Side-chain edits in a nanobody designed against a Hydrogenobacter thermophilus protein

The target was the nucleoid-associated protein of Hydrogenobacter thermophilus, with the sequence: MNIAELIKSLKGFEGLLESLKDELRQRREMIQKDDLTIVFNGLGEVLEIKCSQDVKFGDIRNTLMELLNQAQDISRDMMMQAIKKRFGGILGF

The starting nanobody, numbered sequentially along its chain, was: QVQLVESGGGLVQAGDSLRLSCAASGRTSSINTMAWFRQAPGKEREFVAAIDWSGGSTYYADSVRGRFTISKDNAKNTVNLRMNSLKSEDTAIYYCAANSSVIKYFGSLVSGYDYWGQGTQVTVSS

In silico complex, binder last:
Amino acid sequence: MNIAELIKSLKGFEGLLESLKDELRQRREMIQKDDLTIVFNGLGEVLEIKCSQDVKFGDIRNTLMELLNQAQDISRDMMMQAIKKRFGGILGF
Amino acid sequence: QVQLVESGGGLVQAGDSLRLSCAASGRTSSINTMAWFRQAPGKEREFVAAIDWSGGSTYYADSVRGRFTISKDNAKNTVNLRMNSLKSEDTAIYYCAANSSVIKYFGSLVSGYDYWGQGTQVTVSS
């Protein structure tokens, strides 16, 4: 493979990566425990934190931490599935 | 364990309305979220709508927002999907799904749902 062919391949890969990121950014996912709700996207960006009642932060901080960590796990799974969808034929999936 | 049974599918004309129902049985007290998915021939199963079983909040895929309405009847352990303004693109097998994990999930991932029905066919002719 000459250098021009390599550059073309890398630019193609950048386009696929940007399309993947755009898809994940547009996804909306929601999880809830107790009175707390977290809305986030496939990049793991937290978009909204909702609480159904007035509560002190000290009373909810452990639940909030649990939900934030779960949101990261879910975002990772979304990314893996989106990668499989776009590259599954190439990777033999 | 939870069992889900869909009903209400059939053949309709484009522009018609149709109402699907999903009856839940078994250990239904563990259900946190109910959802509808659909699968057209040759395509992957895709999210349609979800409802919080206790709170009633609803979530929709962009392709059905404004046309479909998910609702629940906790006394009957049922979830319904009212489908208005049907298009040929809505032709699919529609599946009912339930999430029962400690953290409620209202999302589009198939892996986020623990229980699945056998599906009901909806065919929309032009």

All structures and effects on binding were predicted computationally rather than measured.

The variant carrying Y59N in CDR2 and G107K in CDR3 was classed as strongly affinity-reducing in prediction, against the starting design as reference. Y59 had made no steady contact, G107 had grazed target E29, and the variant could not be placed reliably. A lysine may not fit where glycine had left room.

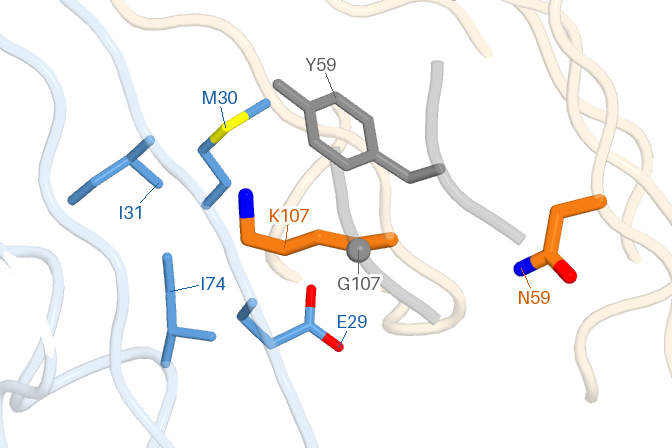
G107K and Y59N near target E29, M30, I31 and I74, with old side chains gray, new ones orange and target residues blue. Each close-up shows one of several predicted models, with close polar atoms joined by dashes; only those that persist from model to model count as bonds in the text.

The binder was changed by N99Q and V102S in CDR3, and a predicted enhancement of binding followed. Position 99 made no steady contact in either form. V102 had rested against target K33, whereas serine only brushed Q32, K33 and E66. A small polar residue may suit these polar neighbours better. Both edits entered the reference.

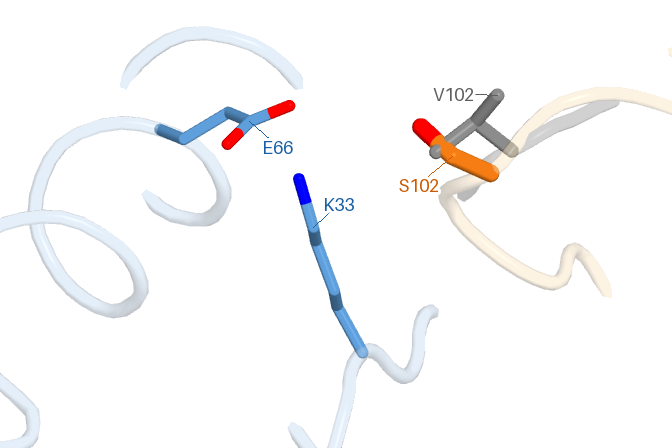
V102S beside target K33 and E66.

In the F106W and S108K variant, modelled binding was far weaker than in the reference. Tryptophan kept the backbone hydrogen bond and packing with target M30, but lysine lost serine's hydrogen bonds to target R27 and E29, despite a charge complementary to E29. Binder Y59 also lost contact with M30, and a new hydrogen bond from binder S111 to target D77 evidently did not compensate.

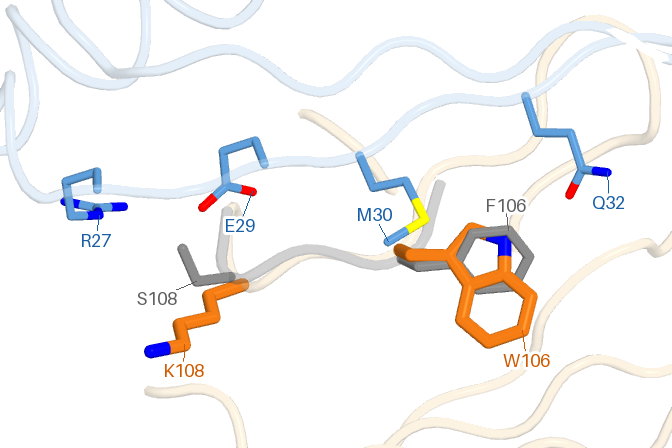
F106W and S108K with target R27, E29, M30 and Q32.

The combination of D52P in CDR2 and I103Y in CDR3 was predicted to reduce affinity. Proline gave up a marginal contact with target Q32. I103 had nestled among target I31, K33, E66, L67 and Q70; tyrosine retained only I31 and Q70, hydrogen-bonding to the latter. The flat ring probably fitted this site less well than a branched aliphatic chain.

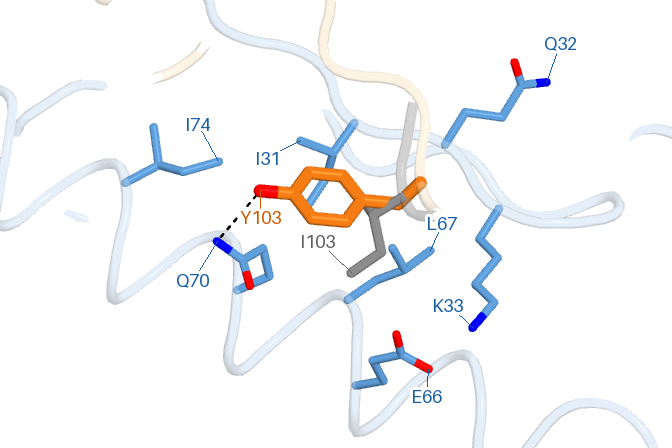
I103Y among target I31, Q32, K33, E66, L67, Q70 and I74.

Introducing I103Q and S108R severely impaired predicted binding, and no dependable complex emerged. Glutamine put a polar amide where isoleucine had met target I31 and L67, while arginine replaced the small hydroxyl bonded to R27 and E29. Either could have been responsible.

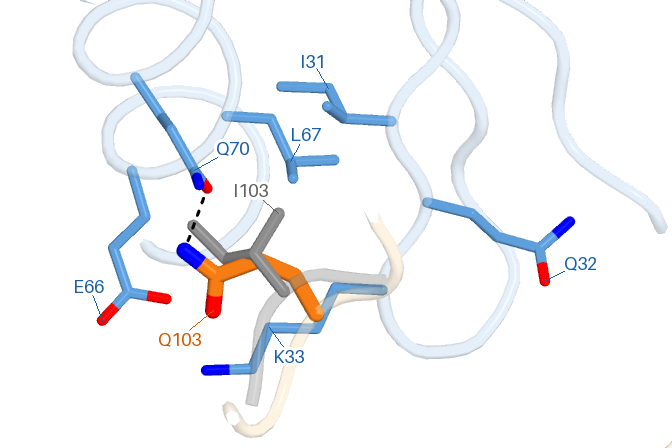
I103Q with target I31, Q32, K33, E66, L67 and Q70.

With K104Y and F106W, computed binding was much weaker than in the reference, and the binder's position was uncertain. K104 and F106 had paired through their backbones with Q32 and M30 on a target strand. Larger rings may have hindered the close approach such pairing requires.

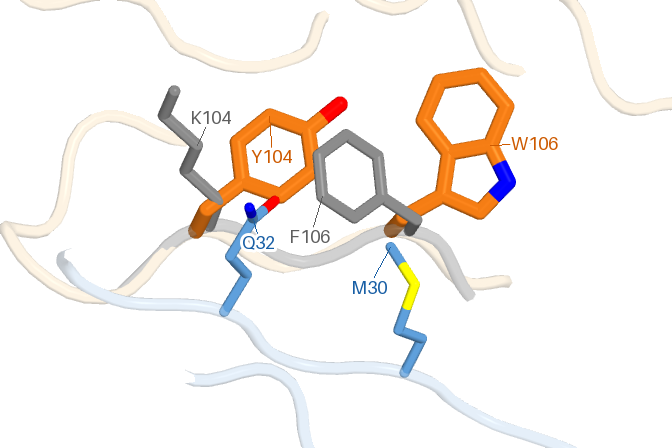
K104Y and F106W alongside target M30 and Q32.

The Y105F and F106V variant was classed as strongly affinity-reducing in prediction. F105 lay against target I31 and I74 but, lacking the hydroxyl, lost the hydrogen bond to E29. V106 kept its contacts with target M30, while binder Y59 lost its own, and binder K104 gained a hydrogen bond to Q32. The missing hydroxyl was a plausible cause, as was valine's shorter reach.

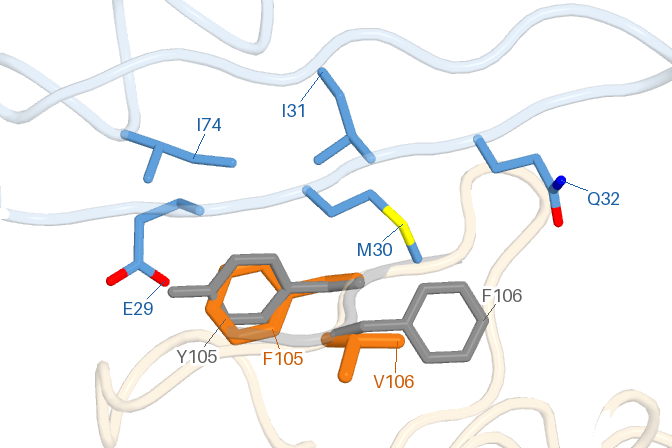
Y105F and F106V with target E29, M30, I31, Q32 and I74.

The binder was changed by F106Y and S111Y, both in CDR3, and a large predicted impairment followed. No trustworthy binding geometry was found. The edits added a hydroxyl to the ring lying on target M30 and bulk where serine had only skimmed D77, so crowding at either site was possible.

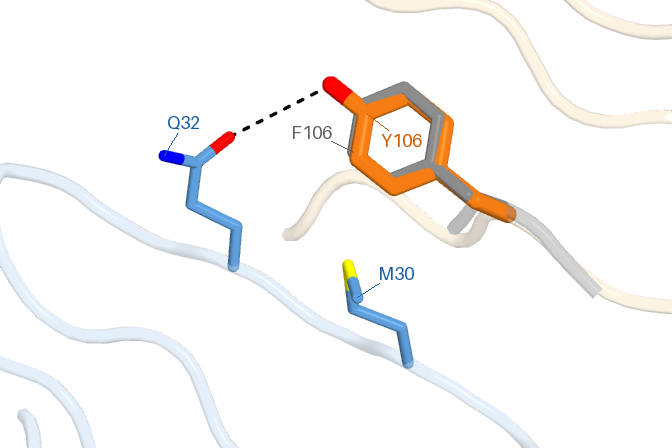
F106Y near target M30 and Q32.

In the I103E and S108V variant, expected binding was far weaker than in the reference, with no reliable placement. Glutamate brought a negative charge to a partly hydrophobic site bordered by target E66, and valine lacked the hydroxyl with which serine had engaged the target's R27 and E29 region.

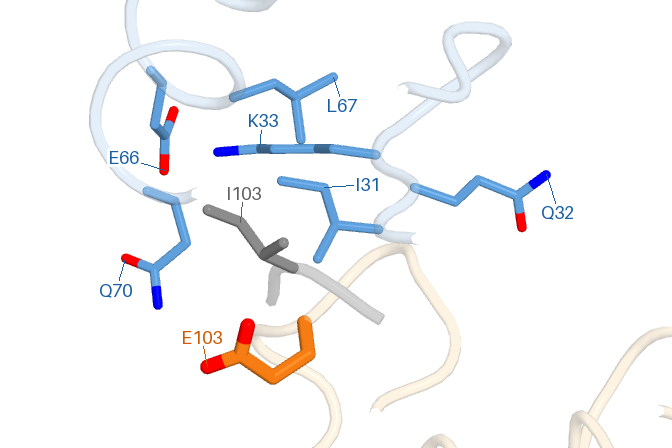
I103E, with the variant laid onto the earlier design's pose, among target I31, Q32, K33, E66, L67 and Q70.

Together, K104L and S111R were predicted to reduce affinity sharply. Leucine preserved the backbone bond to target Q32 but no longer packed against it. Arginine formed salt bridges with D73 and D77 on a target helix, which showed that new charge pairs did not guarantee a better design.

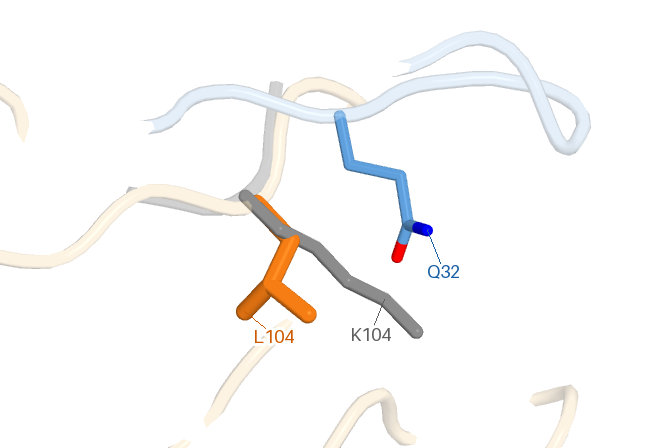
K104L beside target Q32.

The edits S102T and S111Y greatly impaired modelled binding. Threonine gained a hydrogen bond to target K33, and tyrosine lay against Q70 and I74, hydrogen-bonding to Q70. However, binder L109 lost contact with I74, suggesting that the tyrosine had displaced a useful hydrophobic contact.

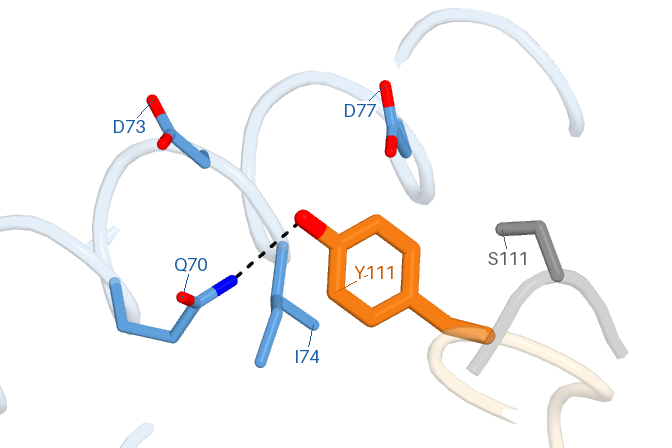
S111Y against target Q70, D73, I74 and D77.

With S102G and F106L, predicted binding was stronger than in the reference. Glycine only grazed target Q32 and K33, and leucine maintained the backbone bond and packing with M30. Binder K104 gained a hydrogen bond to Q32, while binder Y59 lost contact with M30. These shifts had also accompanied Y105F and F106V, so they did not explain the gain by themselves. Both edits were carried forward.

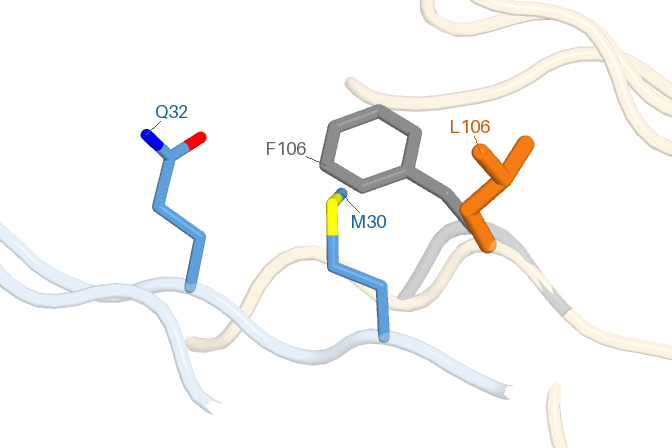
F106L with target M30 and Q32.

The I103G and S108R variant was classed as strongly affinity-reducing in prediction and yielded no credible complex. Glycine removed the side chain that had filled the site around target I31 and L67, and arginine replaced a serine still hydrogen-bonded to E29.

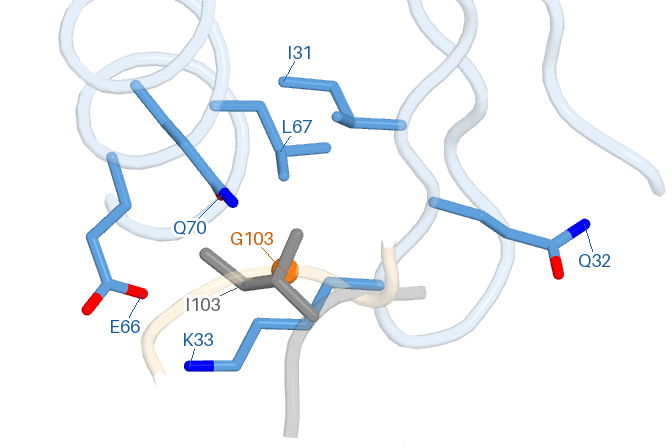
I103G amid target I31, Q32, K33, E66, L67 and Q70.

The binder was changed by K104A and Y105L, and computed binding suffered a large impairment, leaving the complex unresolved. Alanine was too short to reproduce lysine's side-chain contacts with target M30 and Q32. Leucine lacked the ring and hydroxyl with which tyrosine had spanned I74 and E29.

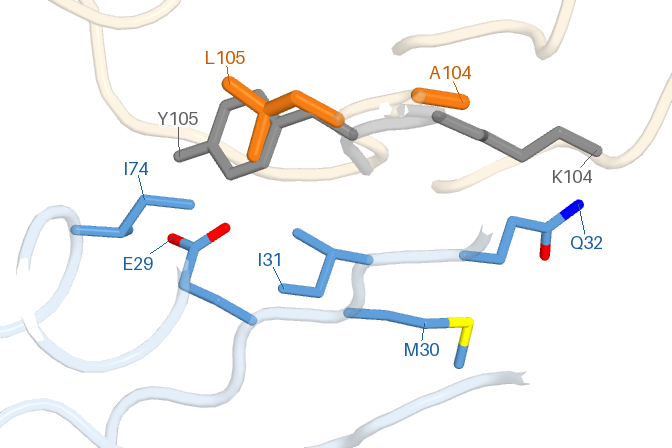
Y105L and K104A with target E29, M30, I31, Q32 and I74.

In the variant with V110S and G112V in CDR3, modelled binding was stronger than in the reference. Neither position had made steady contact, and the new serine and valine only skimmed target Q81 and I74, respectively. Binder Y59, however, gained a hydrogen bond to target E29, and binder Y105 now reached I31, suggesting an indirect benefit through the seating of the loop. This variant became the reference.

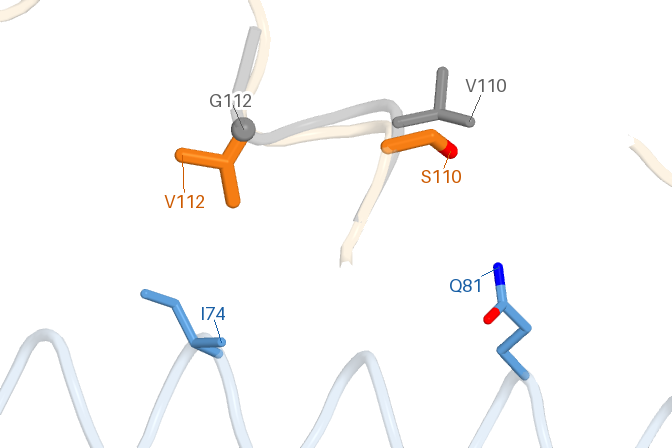
G112V and V110S near target I74 and Q81.

The pairing of K104T with L109H was predicted to reduce affinity. Threonine kept only the backbone bond to target Q32. Histidine retained leucine's contacts with target I74, D77 and M78, reached Q81 and hydrogen-bonded to D77, but binder Y59 lost its bond to E29. The losses may have outweighed the gains, or a polar ring may have suited I74 and M78 poorly.

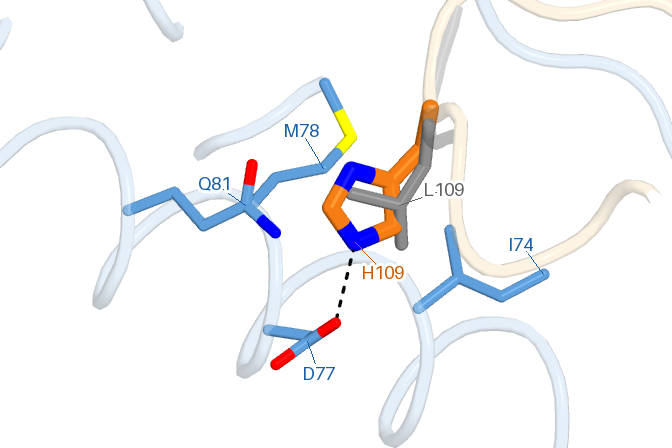
L109H against target I74, D77, M78 and Q81.

Introducing G102S and Y105W severely impaired predicted binding, and the binder could not be positioned with confidence. Serine had been tolerated at 102 earlier, so suspicion fell on tryptophan, which was bulkier than the tyrosine fitted among target E29, I31 and I74 and lacked its hydroxyl.

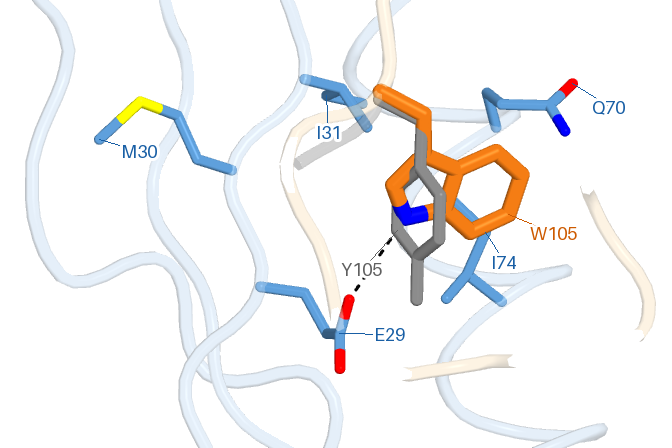
Y105W with target E29, M30, I31, Q70 and I74.

The best design carried N99Q, V102G, F106L, V110S and G112V, and was predicted to bind far better than the start, with a confidently modelled interface. Its sequence was: QVQLVESGGGLVQAGDSLRLSCAASGRTSSINTMAWFRQAPGKEREFVAAIDWSGGSTYYADSVRGRFTISKDNAKNTVNLRMNSLKSEDTAIYYCAAQSSGIKYLGSLSSVYDYWGQGTQVTVSS

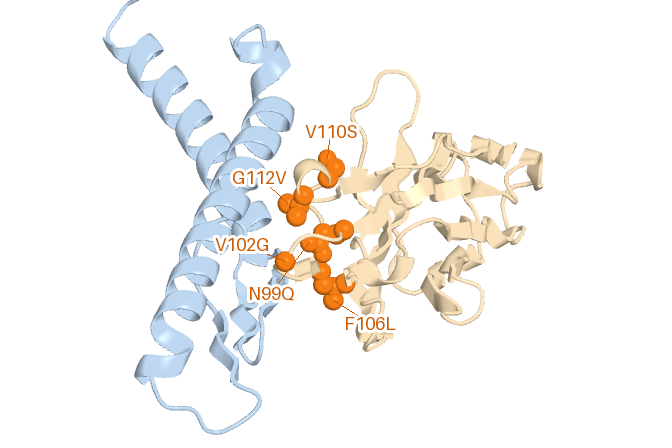
The final complex, with the target pale blue, the binder pale orange and side chains that differ from the start as orange spheres.

The predictions favored a CDR3 that paired its backbone, at 104 and 106, with target Q32 and M30 while covering the neighbouring helical surface. On the binder, they favored branched hydrophobic residues at 103, against target I31 and L67, and at 109, against I74 and M78. They favored a long lysine at 104 along Q32, and leucine at 106 on M30. Target E29 was best served by hydroxyl-bearing residues, namely binder Y105, S108 and Y59, with Y105 also covering target I31 and I74, and Y59 bonding to the backbone of R28. Serine or glycine suited binder position 102.

Because edits came in pairs, these preferences remained inferences. The predictions disfavored polar, aromatic or absent side chains at binder position 103, any tested replacement of K104, Y105 or S108, larger rings at 106 and bulky residues at 111. Added hydrogen bonds or salt bridges did not rescue variants that gave up existing packing.